The target was an isochorismatase from Bacillales.

Target sequence: MAKALVVIDMQKFMFREEAPAFQSDRLIERVQSLLKQARETGTPIIYIQHNAGEGTPLEYGTTNWEIDDRIGPMDKDIVIHKTTPDSFYQTALQGTLDQMGVNHLMITGIQTEACVDTTTRSAFGKGYEVTVVTDAHSTFDTEDLRAEQIIAHHNKVLRWFAHTKETKDISFEVIR

Starting minibinder sequence: MDKIVREFAERLAAKLDDPEEREVFLNFAKKLARESMYELIYGPLKENLERLARESGDPRVEEVVRRIVEKIQ

The two are predicted to dock like this:
Amino acid sequence: MAKALVVIDMQKFMFREEAPAFQSDRLIERVQSLLKQARETGTPIIYIQHNAGEGTPLEYGTTNWEIDDRIGPMDKDIVIHKTTPDSFYQTALQGTLDQMGVNHLMITGIQTEACVDTTTRSAFGKGYEVTVVTDAHSTFDTEDLRAEQIIAHHNKVLRWFAHTKETKDISFEVIR
Amino acid sequence: MDKIVREFAERLAAKLDDPEEREVFLNFAKKLARESMYELIYGPLKENLERLARESGDPRVEEVVRRIVEKIQ
């Protein structure tokens, strides 16, 4: 059973000082903990980076588009680019996972109700085992809902498609 | 969230010379930031702006958006 850690769209736009994702400092800390564990065990780490067009907050090649340095990739880590909320749709993700023999995804990142939700359901539908790290994804307030409400709601709904575990309960297999 | 979207909207509005047309676009963009945030953030921008302008049903918005979209690379 081979696991990979997936870090979705943790790009600088999401962490800008005046309007960061809900509890962004805690999110960074949880993802840092998971990255450390994954590297110590030889677990593959895959970053998903959203590419958007000119004039958007995530416009390809801008500072806002860059993966946040605090949790950024190292030389051996994989970066997959996407243009929709589904990390699999028209990307190299599935082929990359198959080449590595990965069949279990540990999902983290932003936004809970968009790219995290979509990627979780897509992975489930493709036959992957999925674990959503319930305290390692986040989002923003909308006009109608607070980010905390969105996160709590999705942690319950996503149980149809995935195991749900907090960061402290995540373990990776040691490759010795 | 909507602050950076608003800043990008202002850059797009600046592509228009007429202050009245800029105001039309900025009012449209404020509504979009509340109602269509995901389409604006994750793109594709040109197609989403054109579609949302048509859905607004306002010919002035449609014309202003068309002019802006023509100036986007």

All structures and binding outcomes described here were computational predictions, and none came from an assay.

Computationally, the binder carrying Y42H and Q73E bound very unfavorably compared with the starting design, which remained the baseline. The binder's Tyr42 had rested against the target's Met14, His50, Leu58 and Cys115, with a hydrogen bond to Gln111 and a backbone hydrogen bond to His50. Its C-terminal Gln73 had made a backbone hydrogen bond with the target's Glu54. The mutant could not be placed reliably. Histidine may have been too polar for the largely hydrophobic pocket, or the new glutamate may have repelled Glu54.

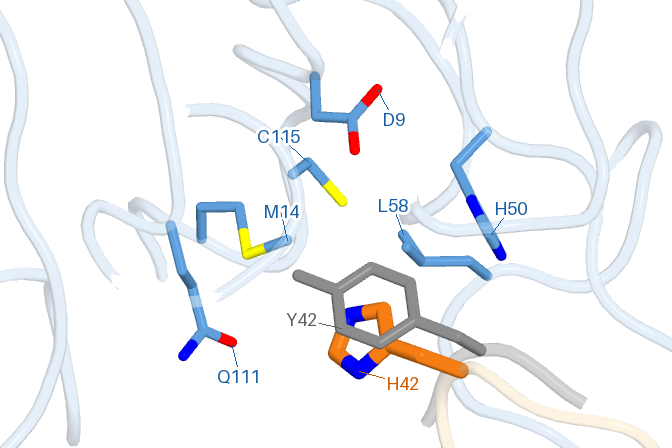
Y42H is shown with the old side chain in gray, the new one in orange and target residues, including Met14, His50, Leu58 and Cys115, in blue. Dashes in these pictures mark polar contacts in a single prediction; some don't hold up in repeat predictions, and the text doesn't count them.

Mutant D2N/I41L was predicted to be affinity-preserving, and the baseline was kept. The binder's Asp2 had no consistent contact, and asparagine only grazed the target's Glu143. In helix 3, Ile41 had lain against the target's Phe13 and Leu58, whereas leucine met Pro57. In this pose, one hydrophobic contact seemed able to stand in for another.

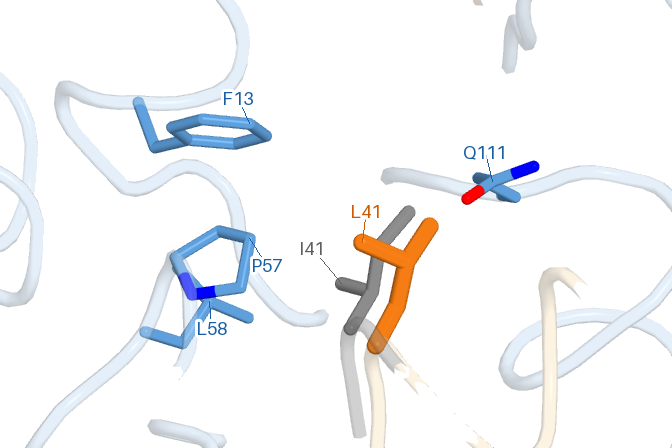
I41L is shown with the target's Phe13, Pro57, Leu58 and Gln111.

When Q73S was introduced into the binder, predicted binding stayed about the same, and the substitution was not retained. Serine kept the backbone hydrogen bond to the target's Glu54 and added a side-chain one. The addition brought no evident benefit, perhaps because water competes well for polar groups at an exposed chain end.

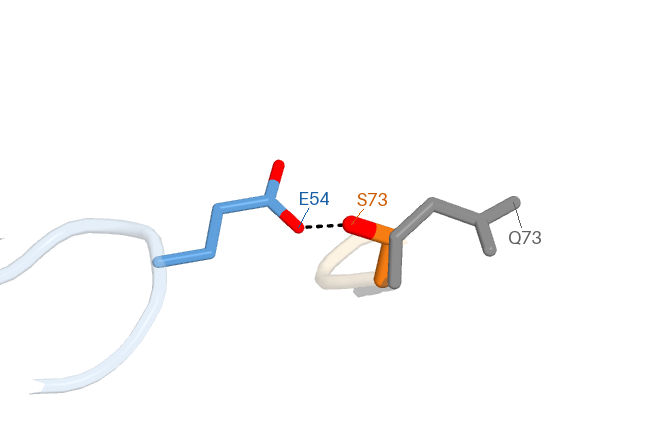
Q73S is shown with the target's Glu54.

The R34F/I72L mutant was modelled as a weaker binder than the baseline and was dropped. The binder's Arg34, in helix 3, had formed a salt bridge with the target's Glu143, and Ile72 had leaned on the target's Glu54. No dependable pose emerged. Phenylalanine cannot pair with a carboxylate, which offered a plausible explanation, although I72L may also have contributed.

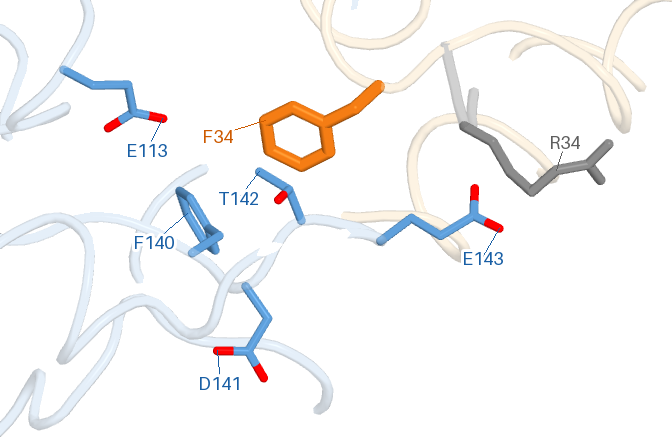
R34F is shown laid onto the earlier design's pose, near the target's Asp141, Thr142 and Glu143.

Against the target, the L40N/Q73D form performed worse than the baseline in the predictions and was set aside. The binder's Leu40 had only brushed the target's Thr56 and Pro57, and the mutant's placement was uncertain. Asparagine favors helices less than leucine does and may have unsettled helix 3. Alternatively, Asp73 may have repelled the target's Glu54, as suspected for Glu73.

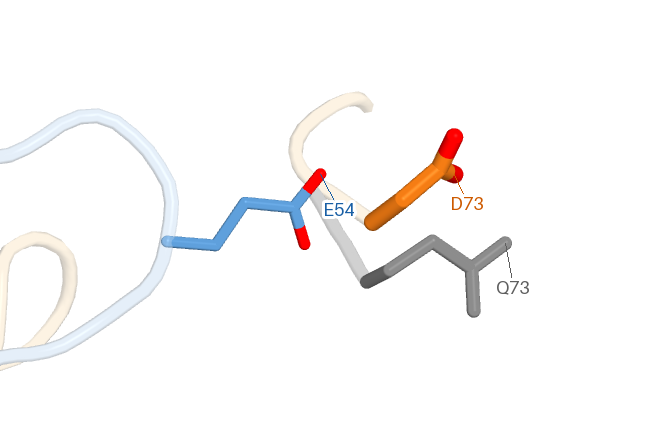
Q73D is shown with the target's Glu54.

Computationally, the binder carrying D17E and Y42M bound favorably compared with the baseline and replaced it. Binder position 17 had no lasting contact before or after. Met42 kept the tyrosine's packing against the target's Met14, His50 and Leu58 and the backbone hydrogen bond to His50, but gave up Gln111 and Cys115. The pose shifted: the binder's Asp2 gained a salt bridge with the target's Arg16, while Met1 left the target's Phe140 and Arg34 lost its bridge to Glu143. A flexible hydrophobic side chain may have let the binder settle better, though Y42M was not tested alone.

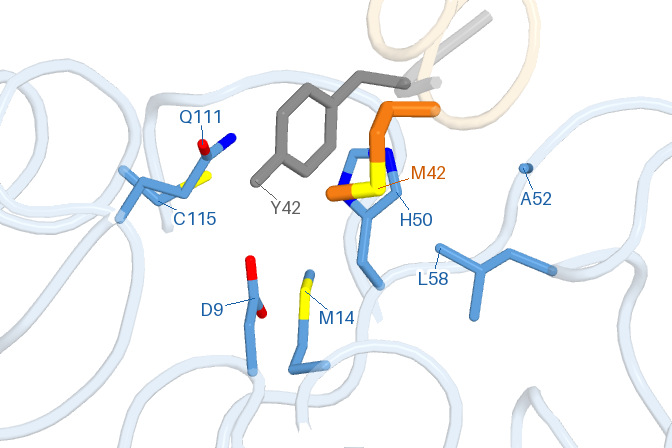
Y42M is shown with the target's Met14, His50, Leu58, Gln111 and Cys115.

Mutant D2L/Y38R was predicted to be strongly affinity-lowering and was discarded. In the new baseline, the binder's Tyr38 lay against the target's Phe13, Arg16 and Phe140 and hydrogen-bonded to Arg16, the partner of Asp2. The mutant had no trustworthy pose. Leucine could not keep the salt bridge, and arginine would have brought positive charge close to Arg16 and an aromatic surface, so either could have been responsible.

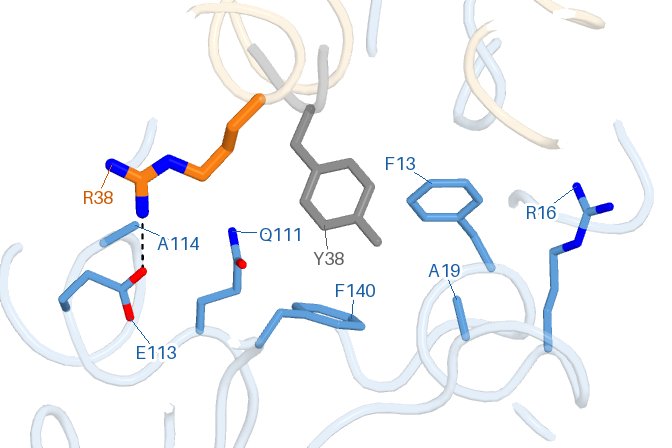
Y38R is shown with the target's Phe13, Arg16 and Phe140.

When I4S and L45K were introduced, predicted binding weakened sharply, and neither was kept. The binder's Ile4, in helix 1, had nestled against the target's Phe13, Arg16 and Pro57. Serine retained only Phe13 of these and formed hydrogen bonds with Glu18. Binder position 45 stayed marginal, skimming the target's Glu54 and Thr56 as leucine and Thr84 as lysine. The pose moved, and the binder's Asp2 no longer packed against Arg16 or Glu18. The new polar contacts probably did not repay the lost hydrophobic packing.

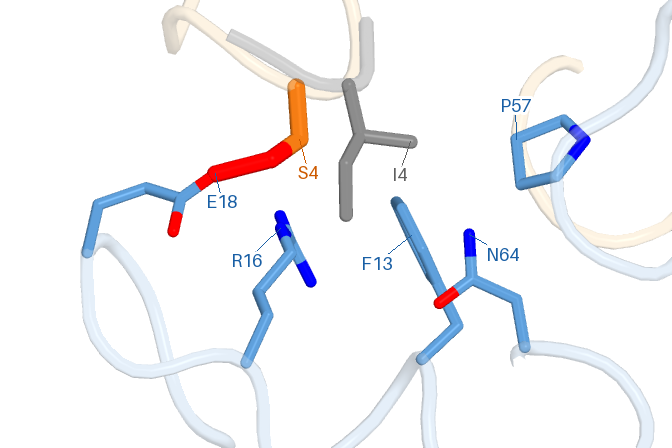
I4S is shown with the target's Phe13, Arg16, Glu18 and Pro57.

The E35D/I41L mutant was modelled as a much weaker binder than the baseline, which stood. The binder's Glu35 had touched the target's Thr142 and hydrogen-bonded to the backbone of Glu143, despite their like charges. The shorter aspartate kept only Thr142. Leu41 held the target's Phe13 and Pro57 but lost Leu58, and the binder's Tyr38 came away from Phe13. The earlier tolerance of I41L pointed toward E35D, but that result had come in a different pose and alongside another substitution.

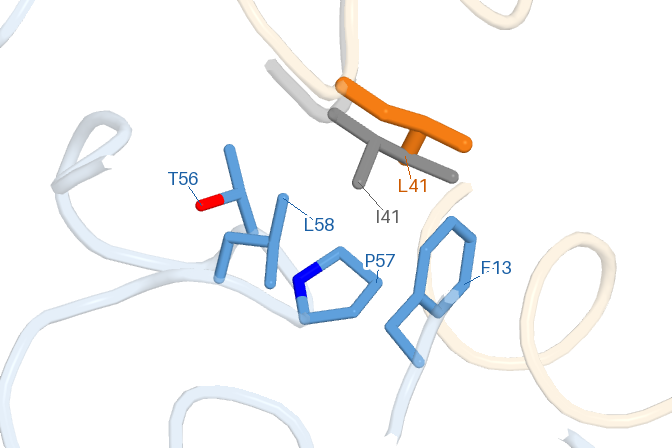
I41L is shown with the target's Phe13, Thr56, Pro57 and Leu58.

Against the target, the R34Y/E35M form performed far worse than the baseline in the predictions and was not pursued. By then the binder's Arg34 made only glancing contact with the target's Asp141. The mutant could not be positioned with confidence. Methionine could not reproduce Glu35's hydrogen bond to the target's Glu143 backbone, and tyrosine removed a positive charge beside an acidic loop. Either loss might have outweighed the relief of repulsion between the glutamates.

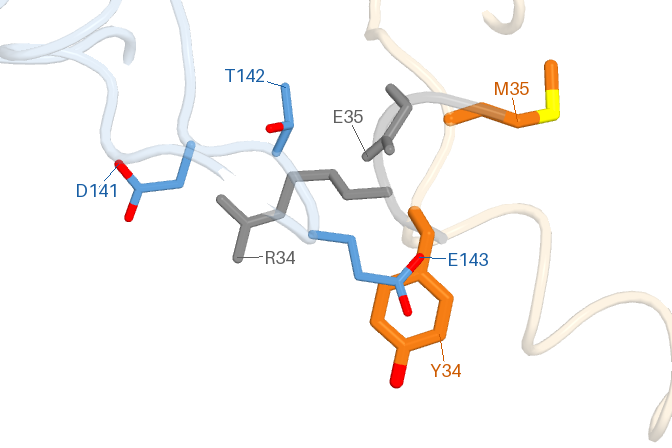
E35M and R34Y are shown laid onto the earlier design's pose, with the target's Asp141, Thr142 and Glu143.

Computationally, the binder carrying M42Q and L45F bound very unfavorably compared with the baseline, and both substitutions were dropped. The binder's Gln42 met the target's Gln111 and Cys115 instead of Met14, His50 and Leu58, and the backbone hydrogen bond to His50 disappeared. Phe45 settled on the target's Thr56. The binder's Lys15 gained a salt bridge with the target's Glu54, but Ile4 lost Pro57 and Glu35 lost Thr142. Glutamine is close to methionine in size, so its polarity was a likely problem, although the bulkier Phe45 may have played a part.

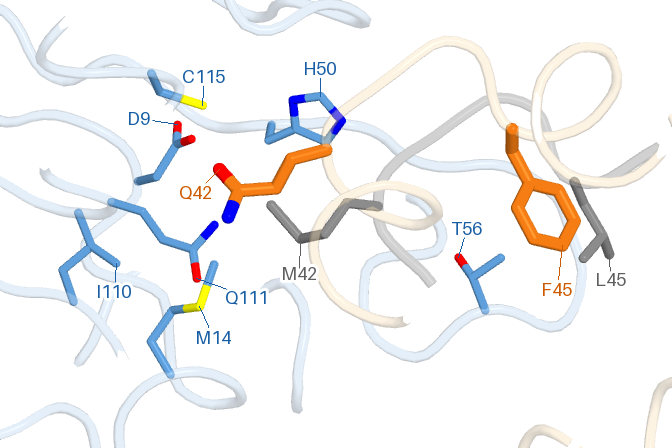
M42Q and L45F are shown with the target's Met14, His50, Thr56, Gln111 and Cys115.

Mutant F8V was predicted to be severely affinity-lowering and was not adopted. The ring of the binder's Phe8, in helix 1, had covered the target's Gly55, Thr56 and Pro57, and no reliable pose was found without it. As a lone substitution, this tied the loss to position 8. Valine was probably too short to span the loop, where glycine and proline offer a good surface for an aromatic ring.

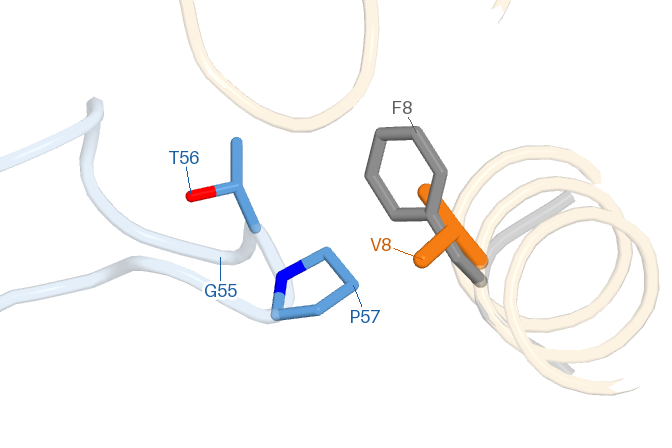
F8V is shown laid onto the earlier design's pose, with the target's Gly55, Thr56 and Pro57.

When R6M was introduced, predicted binding improved, and this mutant became the baseline. Neither arginine nor methionine at this position in the binder's helix 1 made a persistent contact with the target, so the contacts did not explain the gain. An indirect effect on the helix or on overall charge was possible.

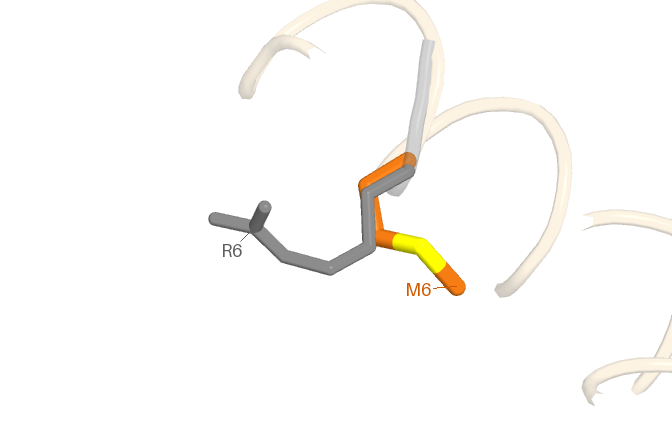
R6M is shown, with no target residue close enough to be drawn.

The D2N/F8W mutant was modelled as a far weaker binder than the baseline and was discarded. The binder's Asn2 lost the salt bridge with the target's Arg16 and lay against Glu17 and Glu18. Trp8 kept the target's Pro57 and hydrogen-bonded to the Gly55 backbone, but no longer packed on Gly55 or Thr56. The pose shifted, taking the binder's Ile4 off Pro57. The larger ring may have fitted poorly, and D2N, tolerated before the salt bridge existed, may now have carried a cost.

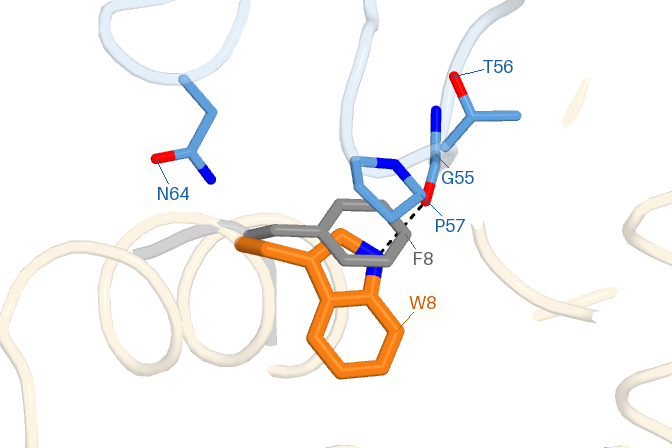
F8W is shown with the old binder laid onto the new pose, near the target's Gly55, Thr56 and Pro57.

Against the target, the V5T/Y38M form performed better than the baseline in the predictions and took its place. The binder's Val5 had packed against the target's Phe13, whereas threonine only grazed Phe13 and Arg16. Met38 stayed on the target's Phe13 and Phe140 but gave up the tyrosine's contact and hydrogen bond with Arg16. The binder's Asp2 additionally reached the target's Ala19. Methionine may have fitted the two aromatic rings more comfortably, but the gain could not be assigned to either substitution.

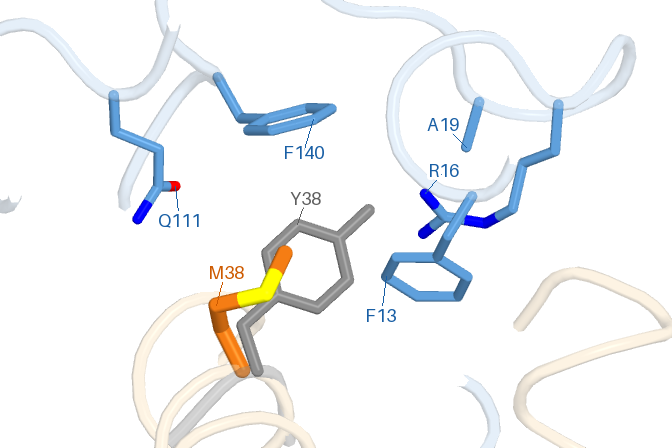
Y38M is shown with the target's Phe13, Arg16 and Phe140.

Computationally, the binder carrying D2E and F8S bound very unfavorably compared with the baseline, which was retained. The mutant yielded no credible pose. Glutamate kept the charge of the binder's Asp2, though its extra length might have disturbed the fit among the target's Arg16, Glu18 and Ala19. Serine removed the ring covering the target's Gly55, Thr56 and Pro57, and the F8V result made this the likelier cause.

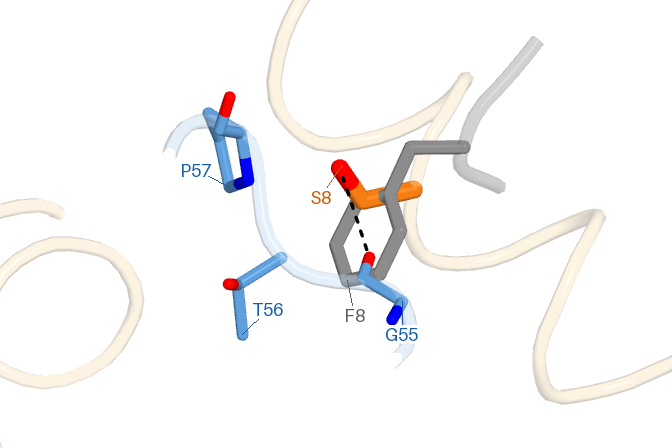
F8S is shown with the target's Gly55, Thr56 and Pro57.

The best design overall carried V5T, R6M, D17E, Y38M and Y42M. It was predicted to bind far better than the starting design, with a confidently modelled interface.

Final sequence: MDKITMEFAERLAAKLEDPEEREVFLNFAKKLARESMMELIMGPLKENLERLARESGDPRVEEVVRRIVEKIQ

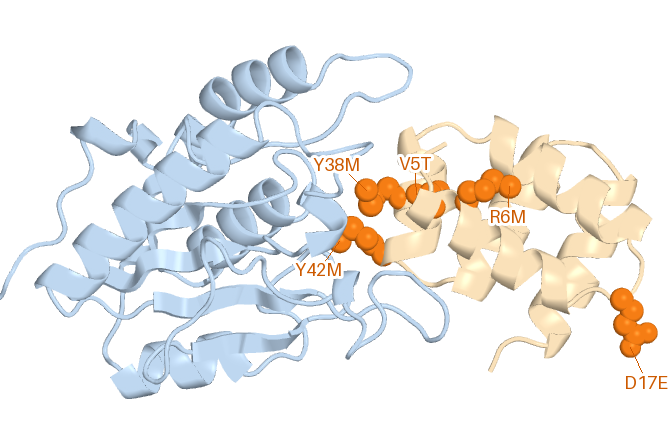
The whole final complex is shown with the target in pale blue, the binder in pale orange and the side chains that differ from the start as orange spheres.

The predictions favored a hydrophobic center built from binder helices 1 and 3. Phenylalanine at position 8 suited the target's Gly55, Thr56 and Pro57, and the smaller and larger replacements tried all fared much worse, though only valine was tested alone. Ile4 and Ile41 covered the target's Phe13 and Pro57. The best design had methionine at 38, against the target's Phe13 and Phe140, and at 42, against Met14, His50 and Leu58.

Around this center, the predictions favored keeping Asp2 paired with the target's Arg16 and a full-length glutamate at 35 to reach the Glu143 backbone. They argued against small polar residues at binder positions 4 and 8, arginine at 38, histidine or glutamine at 42, aromatics at 34 and acidic residues at 73, although these lessons came from paired substitutions. Extra hydrogen bonds and salt bridges did not rescue mutants that had lost hydrophobic packing.